# Side-chain changes at a nanobody interface with MazF

The target is the mRNA interferase MazF from Myroides.

Target sequence: MEYKQRDLVLVKFPFTDLTGFKVRPALIISNSSVNKSNDYLIMMITTQHIGDSFGIEFDNDYLTTPLKPPITKAYIYTKKLALLDKTIIHKKISALKNLSKFQNIIEQHISSITLEED

Starting nanobody, numbered sequentially along the chain: EVQLVESGGGVVQPGGSLRLSCAASGFTLSDYDMSWVRQAPGKGPEWVSSIEGELGYTLYADSVKGRFTISRDNSKNTLYLQMNSLRPEDTALYYCARDSSKGFYAAFEVSSQGTLVTVSS

Modelled complex:
Amino acid sequence: MEYKQRDLVLVKFPFTDLTGFKVRPALIISNSSVNKSNDYLIMMITTQHIGDSFGIEFDNDYLTTPLKPPITKAYIYTKKLALLDKTIIHKKISALKNLSKFQNIIEQHISSITLEED
Amino acid sequence: EVQLVESGGGVVQPGGSLRLSCAASGFTLSDYDMSWVRQAPGKGPEWVSSIEGELGYTLYADSVKGRFTISRDNSKNTLYLQMNSLRPEDTALYYCARDSSKGFYAAFEVSSQGTLVTVSS
């Protein structure tokens, strides 16, 4: 496994009408039971304000390696996720070191897929 | 109104340099992923470089890596492409584009008209 749970990575997205890519930051949330097959479940990262309850705020204090330029406010968008092959990941840029923060991220996502009451 | 206006093209000899500018109006440049695209005569569009809006990370086509640099100046709301060590195969119409998607794909919603770069002796 090249990447691990809680890694912050840049993810490649192909253009729909040409052969290039853009990159976006993301958090790997899947554990080794998924990652060992080189598939990674990710959540998107944004610095834009999120108007719903699915943004979990973080800053450089939660990271193993501070980002440059420093972030003062960023969000894990817990409902914006995808399962991606390793080849879609461009590189690791840091990792989320705070386990309590990570647990909150996972719990917020799970709350959105619990069985709805009638 | 959202607009992108580019400038800085011209004729240059092989090994020369040019800096392209792309001024944005109607939106904040750093809120969006931005790209430079080129189209050589008689060919389809070719992606050159991108800068993502969230953290400012950049990506380059293999053909320009190490020679071209994408950057932005947020105070002027302007995107740049510094092109060094230019080659005849860099001759193309260059334009900048704003990506419409924050999702899991990339698509341009707004692009500039283009500025011609000609590299010849």
């Amino acid at each position: 496994m090249e990447y691990k749970q809680r890694d912050l990575v840049l993810v490649k997205f192909p253009f729909t009408d040409l052969t290039g890519f853009k990159v976006r930051p993301a958090l790997i949330i899947s554990n080794s039971s998924v990652n060992k097959s080189n598939d990674y479940l990710i959540m998107m990262i944004t610095t834009q304000h999120i108007g719903d309850s699915f943004g979990i705020e973080f800053d450089n204090d939660y990271l193993t390696t501070p980002l440059k330029p420093p972030i003062t406010k960023a969000y894990i968008y817990t409902k914006k996720l995808a399962l991606l092959d390793k080849t879609i990941i461009h590189k690791k840029i840091s990792a989320l070191k705070n386990l309590s923060k990570f647990q909150n991220i996972i719990e917020q996502h799970i709350s959105s897929i619990t069985l709805e009451e009638d | 109104e959202v607009q992108l206006v580019e400038s800085g093209g011209g004729v240059v000899q092989p090994g020369g340099s040019l800096r392209l500018s792309c001024a944005a109006s109607g939106f904040t440049l750093s809120d969006y992923d931005m790209s430079w695209v080129r189209q050589a005569p008689g060919k389809g569009p070719e992606w050159v470089s991108s800068i993502e809006g969230e953290l400012g990370y950049t990506l380059y086509a293999d053909s320009v890596k190490g020679r071209f640099t994408i950057s932005r100046d947020n105070s002027k709301n302007t995107l740049y492409l510094q092109m060094n060590s230019l080659r005849p195969e860099d001759t193309a119409l260059y334009y900048c584009a704003r990506d419409s998607s924050k999702g899991f794909y990339a698509a341009f919603e707004v692009s500039s008209q283009g500025t011609l770069v000609t590299v010849s002796s």

All structures and binding effects described here are computed predictions, not experimental measurements.

## The contacts around MazF Phe13 and Arg24

Round 1 combines p.Glu54Arg, p.Phe104Tyr and p.Ala106Val in the starting nanobody, and the set is predicted to be very harmful. Originally, binder Glu54 forms a salt bridge with MazF Arg24, binder Phe104 occupies a largely nonpolar patch, and binder Ala106 hydrogen bonds through its backbone to MazF Pro14 and Thr16. The variant cannot be placed reliably. Charge repulsion and crowding are both plausible causes, and the starting design remains the running best.

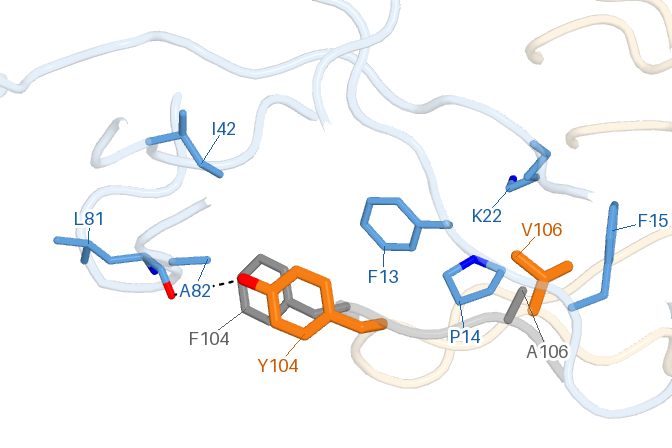
Binder changes p.Ala106Val and p.Phe104Tyr near MazF Phe13, Phe15 and Leu81, with old side chains gray, new ones orange and target residues blue. Here and below, any dashes link polar atoms that lie close in one sampled model; only those that persist from model to model count as bonds in the text.

Round 2 makes p.Phe104Val alone, which is predicted to be harmful. The binder's phenyl ring rests against MazF Phe13, Met44, Lys80, Leu81 and Ala82, whereas the valine variant has no dependable binding geometry. Valine is also hydrophobic, but it is probably too short to span this patch.

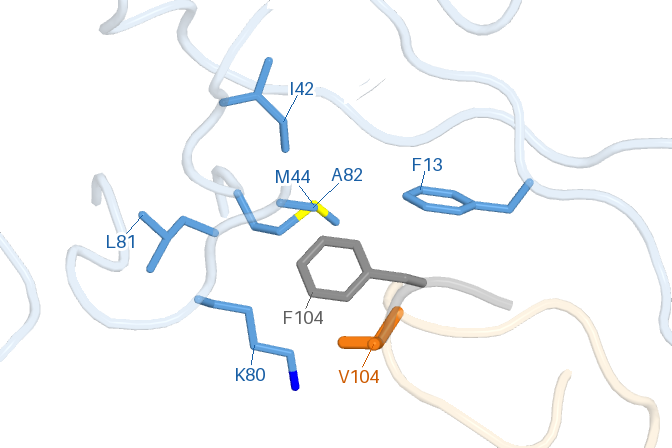
Binder p.Phe104Val, overlaid on the earlier pose, beside MazF Phe13, Met44 and Leu81.

In round 3, p.Asp33Ser is predicted to be very harmful. Binder Asp33 forms salt bridges with MazF Lys22 and Arg24, basic neighbours on one strand. With serine, the arrangement of the complex becomes uncertain. A small neutral side chain may offer neither the charge nor the reach to engage this strand.

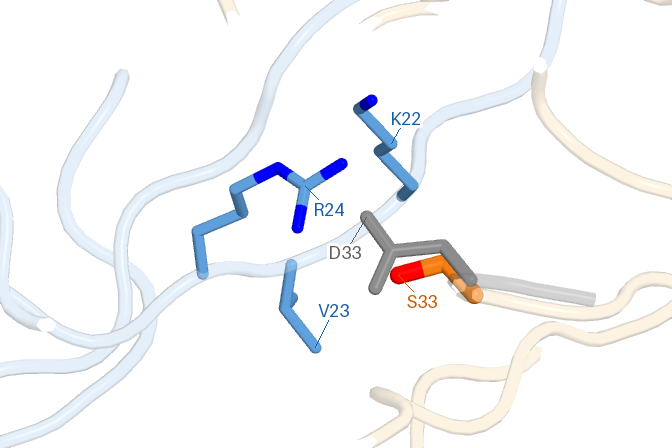
Binder p.Asp33Ser with MazF Lys22, Val23 and Arg24.

## The strand surface and the neighbouring loop

Round 4 introduces p.Tyr57Arg, and the predicted effect is strongly harmful. Binder Tyr57 lies against MazF Leu10 and Ile93, both aliphatic. No reliable contacts can be assigned to the arginine, but a charged, flexible side chain is likely a poor substitute for a ring on this surface.

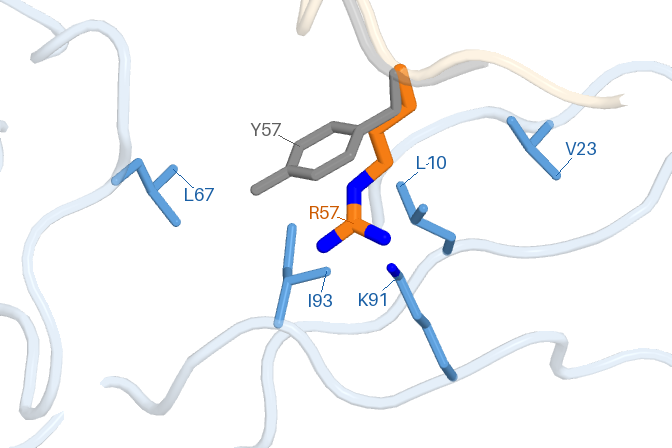
Binder p.Tyr57Arg, superimposed on the earlier pose, near MazF Leu10, Val23 and Ile93.

Together, p.Glu52Ile, p.Leu59Lys and p.Ala106His in round 5 are predicted to be very harmful. In the running best, binder Glu52 touches MazF Val23, binder Leu59 meets MazF Phe21 and His90, and binder Ala106 fits against MazF Phe15 and Lys22. Histidine may crowd the alanine's site, and lysine adds charge beside an aromatic ring. Without a trustworthy model of the variant, these remain possibilities.

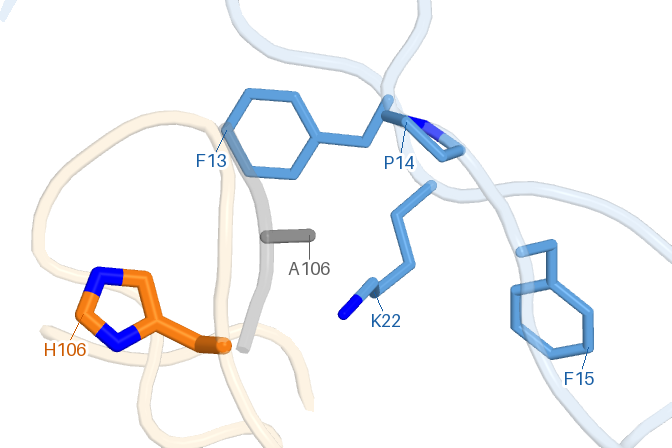
Binder p.Ala106His among MazF Phe13, Pro14, Phe15 and Lys22.

Round 6 brings in p.Ser35Ala, p.Tyr57Pro and p.Lys102Tyr, a combination predicted to be severely harmful. Binder Ser35 and Lys102 only graze the target, while binder Tyr57 covers MazF Leu10 and Ile93. The variant finds no convincing position. Proline is a reasonable suspect because it removes the aromatic ring and restricts the backbone, although its effect is not isolated.

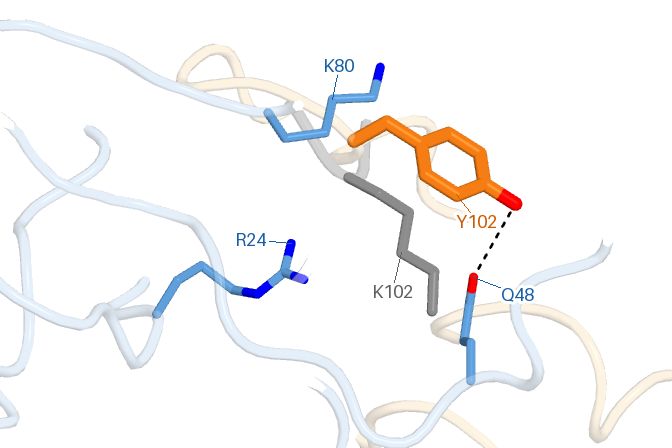
Binder p.Lys102Tyr near MazF Arg24, Gln48 and Lys80.

For round 7, the changes are p.Ser35Val, p.Tyr57Ile and p.Phe104Val, and they are predicted to be very harmful. Smaller branched side chains replace the binder rings facing MazF Leu10 and Phe13, and the new contacts are unresolved. The result is worse than with p.Phe104Val alone, suggesting that one or both accompanying changes add a cost in this setting.

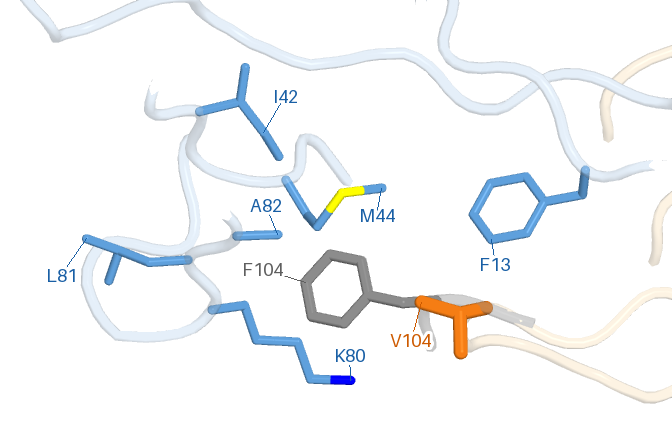
Binder p.Phe104Val with MazF Phe13, Ile42, Met44 and Ala82.

Round 8 joins p.Glu52Arg, p.Lys102Asp and p.Phe108Leu, with a strongly harmful predicted result. Beforehand, binder Glu52 contacts MazF Val23, binder Lys102 is peripheral, and binder Phe108 leans on MazF Phe15 and Leu18 in the loop. The altered complex is too uncertain to interpret. One possibility is that arginine at binder position 52 is repelled by nearby MazF Arg24.

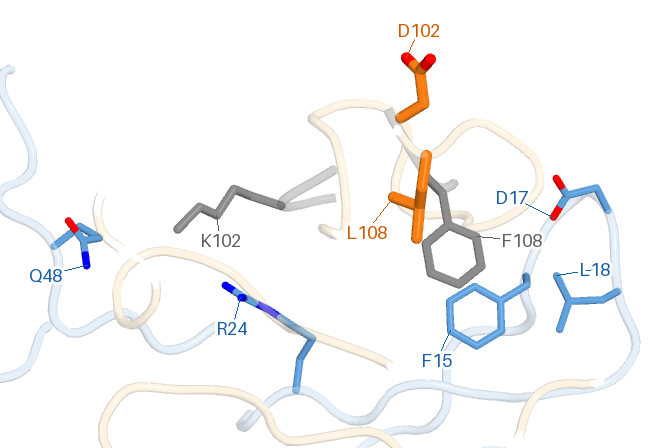
Binder p.Lys102Asp and p.Phe108Leu, overlaid on the earlier pose, with MazF Phe15, Leu18, Arg24 and Gln48.

Round 9 combines p.Lys102Asp and p.Phe108Leu with p.Tyr105Gly, and this set is predicted to be harmless, roughly matching the running best. Binder Asp102 makes no lasting contact, and binder Leu108 keeps MazF Phe15 but loses MazF Leu18. Where the tyrosine only brushes the target, binder Gly105 forms a backbone hydrogen bond to MazF Lys22; binder Ala106 also gains contact with MazF Phe13. The comparison points to p.Glu52Arg as the liability in round 8, unless the glycine compensates here. The set is not adopted.

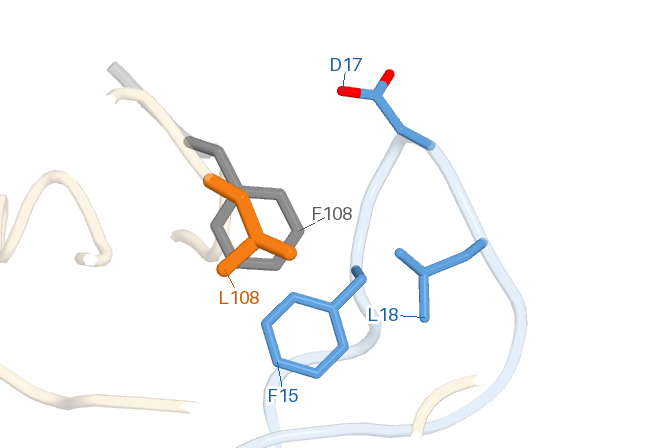
Binder p.Phe108Leu beside MazF Phe15, Asp17 and Leu18.

## The strand from MazF Phe21 to Pro25

In round 10, the single change p.Asp33Asn is predicted to be very harmful. Asparagine is close to aspartate in size and shape but cannot form its salt bridges with MazF Lys22 and Arg24, and the variant has no well-defined placement. Taken with the serine result, this suggests that a short side chain here needs a negative charge.

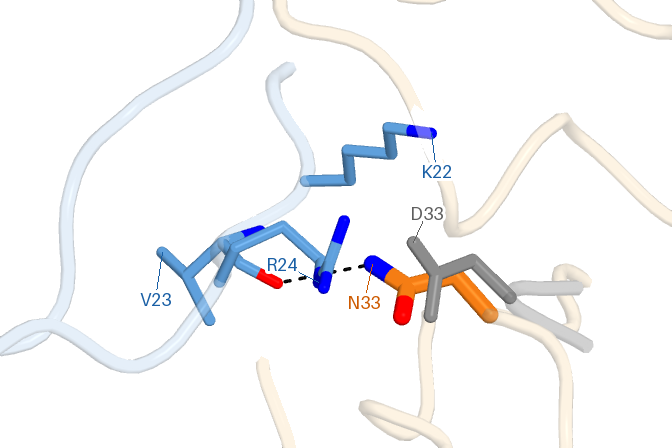
Binder p.Asp33Asn next to MazF Lys22, Val23 and Arg24.

Round 11 applies p.Asp33Lys, p.Glu52Trp and p.Lys102Asp, which together are predicted to be severely harmful. A positive charge replaces the binder's acidic partner for MazF Lys22 and Arg24, and a bulky indole replaces the glutamate beside MazF Val23. Repulsion or crowding could account for the result, though the model is too unreliable to show either.

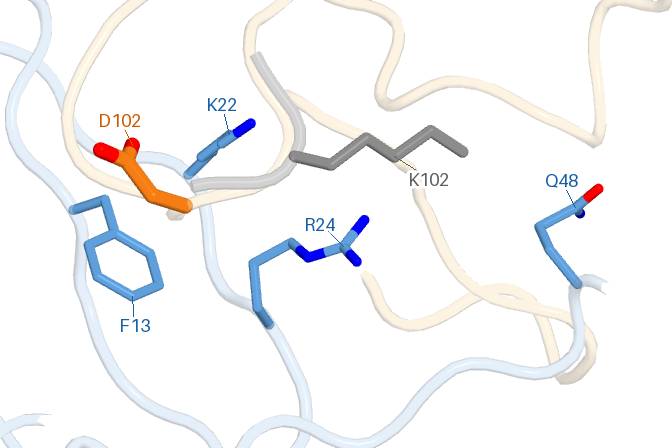
Binder p.Lys102Asp, placed on the earlier pose, with MazF Phe13, Lys22, Arg24 and Gln48.

The changes of round 12, p.Asp31Met, p.Glu52Tyr and p.Ala106Trp, are predicted to be harmful. Binder Asp31 only skims MazF Gln48, whereas binder Glu52 touches MazF Val23 and binder Ala106 sits close to the target backbone. Large rings may fit these closer sites poorly. The variant's contacts are unresolved, so they do not explain why the penalty is milder than in round 5.

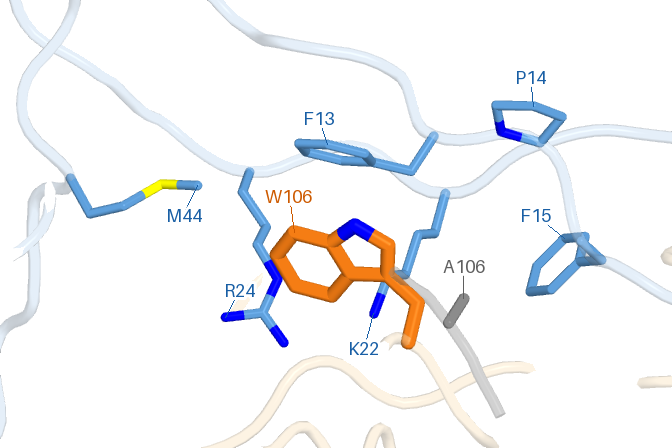
Binder p.Ala106Trp near MazF Phe13, Pro14, Phe15 and Lys22.

Round 13 tests p.Leu59His by itself, and the change is predicted to be harmful. Binder Leu59 presents a nonpolar surface to MazF Phe21 and His90. The histidine variant cannot be positioned with confidence, and its flat, more polar ring probably complements these residues less well.

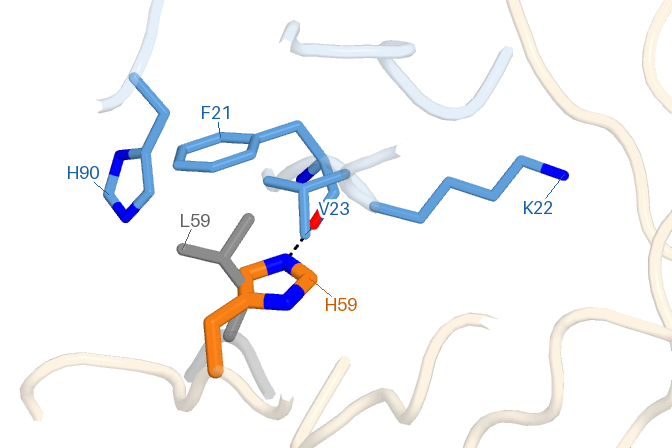
Binder p.Leu59His beside MazF Phe21, Val23 and His90.

With p.Ser50Glu, p.Ser101Phe and p.Phe108Asp, round 14 is predicted to be very harmful. Binder Ser50 normally hydrogen bonds to the backbone of MazF Phe21, and the backbone of binder Ser101 bonds to MazF Lys22. No credible arrangement emerges for the variant. Glutamate may be too long for the serine's site, and aspartate at binder position 108 would put a charge against nonpolar MazF Phe15 and Leu18.

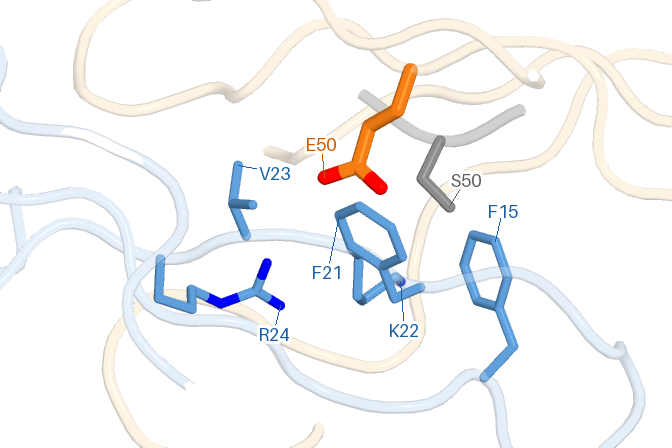
Binder p.Ser50Glu with MazF Phe15, Phe21 and Lys22.

Round 15 comprises p.Leu55Gly, p.Tyr57Ala and p.Phe104Leu, and its predicted effect is strongly harmful. The original binder residues cover, respectively, MazF Pro25 and Leu67, MazF Leu10 and Ile93, and the patch around MazF Phe13. Every replacement is smaller, so lost nonpolar contact is a likely cause, although the new geometry is undetermined.

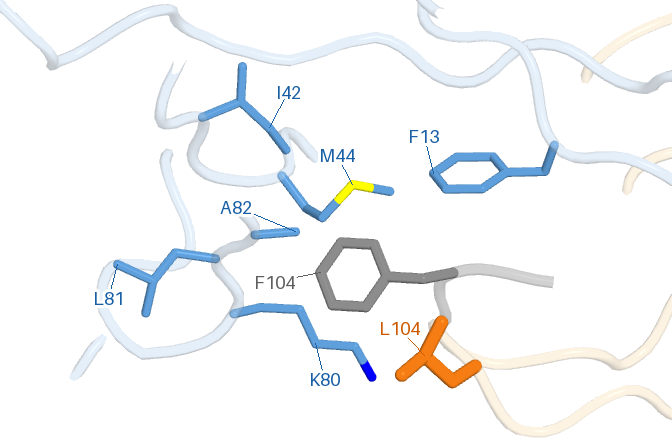
Binder p.Phe104Leu, superimposed on the earlier pose, near MazF Phe13, Met44 and Leu81.

In round 16, p.Asp33Gln, p.Ser35Val and p.Tyr105Phe are predicted to be harmless overall, with no clear gain. Binder Gln33 loses the salt bridges but stays against MazF Lys22 and hydrogen bonds to the backbone of MazF Val23. Binder Val35 meets MazF Phe15 more fully than serine does, while binder Phe105 remains marginal. Elsewhere, binder Gly103 gains a backbone hydrogen bond to MazF Lys22, and binder Glu54 loses a hydrogen bond to MazF Thr47.

The charge at binder position 33 is therefore dispensable in this combination, perhaps because glutamine reaches further than asparagine or because the valine compensates. The starting design is still the running best.

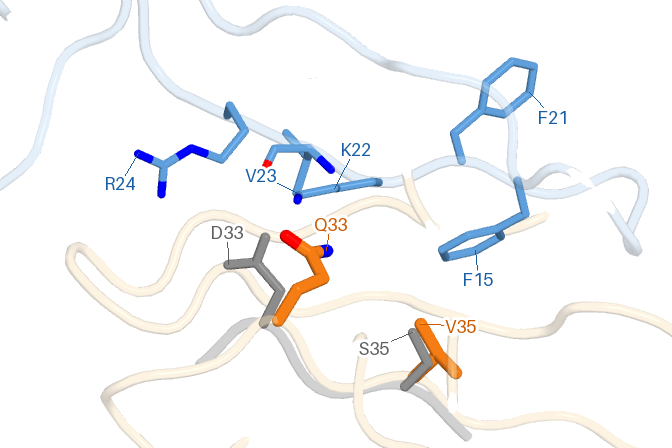
Binder p.Asp33Gln and p.Ser35Val with MazF Phe15, Lys22, Val23 and Arg24.

## The surfaces around MazF Phe15, Thr47 and Met44

Round 17 makes p.Phe108Leu alone, which is predicted to be helpful. Binder Leu108 keeps the contact with MazF Phe15 and gives up that with MazF Leu18. Further away, binder Glu52 settles against MazF Arg24, and binder Glu54 and Leu55 against MazF Thr47. In exchange, binder Glu54 loses its packing with MazF Arg24 and a hydrogen bond to MazF Thr47, and binder Leu55 leaves MazF Leu67.

The smaller side chain may let the nanobody seat differently, but these mixed shifts do not clearly explain the gain. The variant becomes the running best.

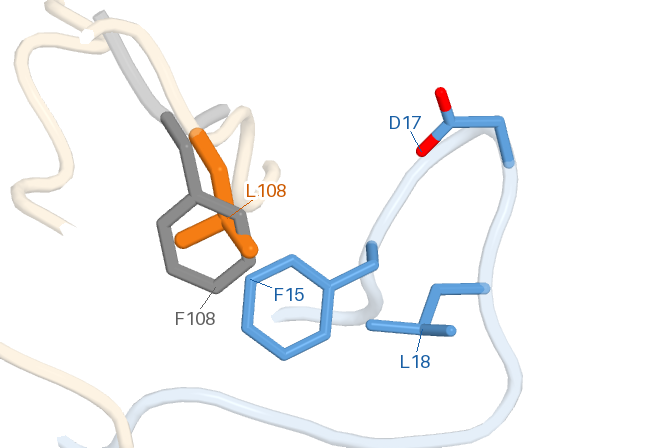
Binder p.Phe108Leu near MazF Phe15, Asp17 and Leu18.

Round 18 adds p.Glu52Asp, p.Leu55Phe and p.Tyr105Arg to that design, and the combination is predicted to be helpful. Binder Asp52 preserves the contact with MazF Val23 and the salt bridge to MazF Arg24 that glutamate makes in the running best. Binder Phe55 keeps the leucine's contacts with MazF Pro25 and Thr47 and extends to MazF Ile45, Leu67 and Ile71. Binder Arg105 trades the tyrosine's contact with MazF Thr16 for a backbone hydrogen bond to MazF Lys22.

Binder Glu54 also regains its hydrogen bond to MazF Thr47, while binder Ala106 gains contact with MazF Phe13 and loses its backbone bond to MazF Pro14. Wider nonpolar coverage by the new ring is a plausible source of the benefit, but no change is isolated. All three are carried forward.

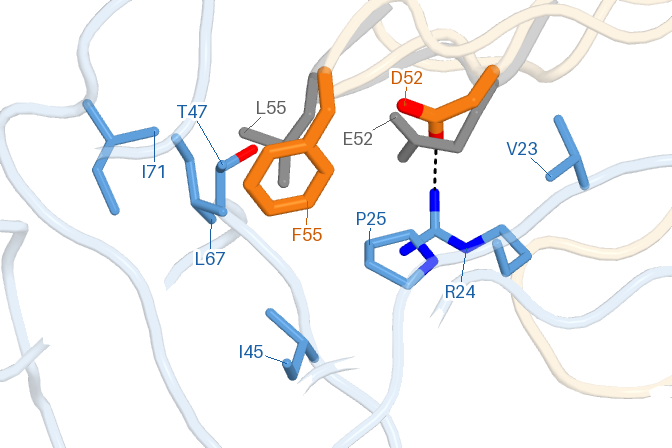
Binder p.Leu55Phe and p.Glu52Asp with MazF Arg24, Pro25, Ile45, Leu67 and Ile71.

In round 19, p.Lys102Gly, p.Gly103Tyr and p.Ala107Asn are together predicted to be helpful. Binder Gly102 replaces a scarcely engaged lysine and takes over the backbone hydrogen bond to MazF Lys22 previously made by binder Gly103. Binder Tyr103 lies against MazF Phe13, Arg24 and Met44 and hydrogen bonds to the backbone of MazF Pro25. Binder Asn107, like the alanine before it, only brushes the target loop.

Tyrosine seems well suited to a site offering both nonpolar surface and a backbone partner, and the adjacent glycine may help the binder loop accommodate it. The gain belongs to the whole set, which is retained.

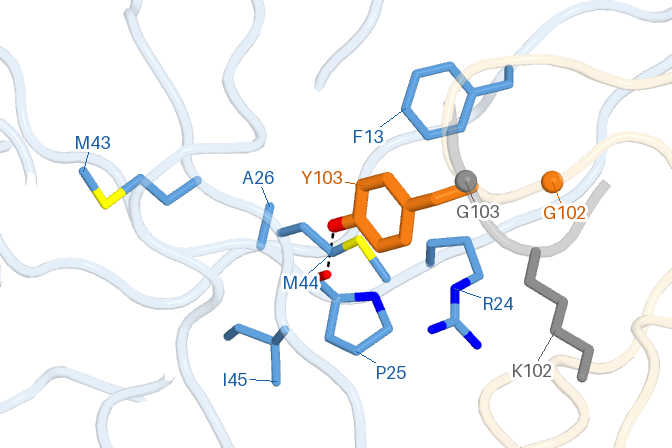
Binder p.Gly103Tyr and p.Lys102Gly near MazF Phe13, Arg24, Pro25 and Met44.

## The whole interface

The best design overall carries p.Glu52Asp, p.Leu55Phe, p.Lys102Gly, p.Gly103Tyr, p.Tyr105Arg, p.Ala107Asn and p.Phe108Leu. It is predicted to be far better than the starting nanobody, with moderate confidence in the modelled interface.

Final sequence: EVQLVESGGGVVQPGGSLRLSCAASGFTLSDYDMSWVRQAPGKGPEWVSSIDGEFGYTLYADSVKGRFTISRDNSKNTLYLQMNSLRPEDTALYYCARDSSGYFRANLEVSSQGTLVTVSS

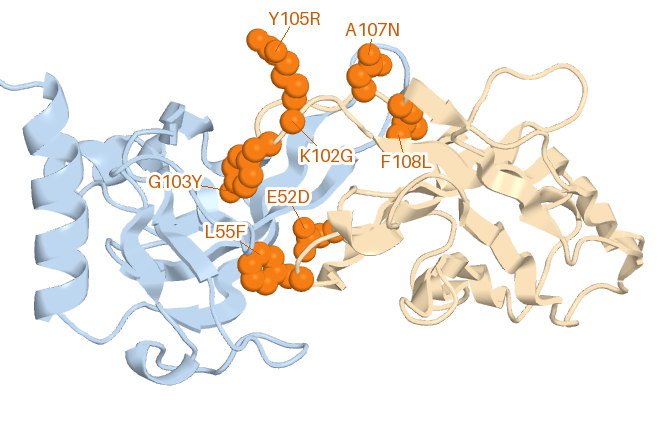
The whole final complex, with MazF pale blue, the nanobody pale orange and side chains that differ from the start as orange spheres.

The predictions favor a binder that meets MazF Lys22 and Arg24 with acidic side chains, supplied here by binder Asp33, Asp52, Glu54 and Asp99. Backbone hydrogen bonds from binder positions 102 and 105 also hold MazF Lys22. Serine and asparagine are strongly disfavored at binder position 33, although glutamine is tolerated in one combination. Positive charges at binder positions 33, 52 and 54 appear only in sets predicted to be very harmful.

Around this polar centre, the predictions favor broad aromatic and aliphatic coverage. Binder Phe55 spans the surface around MazF Pro25 and Ile45, binder Tyr57 covers MazF Leu10 and Ile93, and binder Tyr103 and Phe104 share MazF Phe13. Binder Leu59 and the unvaried Trp47 rest on MazF Phe21. Single changes argue against arginine at binder position 57, histidine at 59 and valine at 104.

Extra bulk is not favored everywhere. Leucine is preferred to phenylalanine at binder position 108, facing MazF Phe15. Binder Ser50 and Ala106 lie close to the target, and the predictions favor keeping them small, although that evidence comes only from combined changes.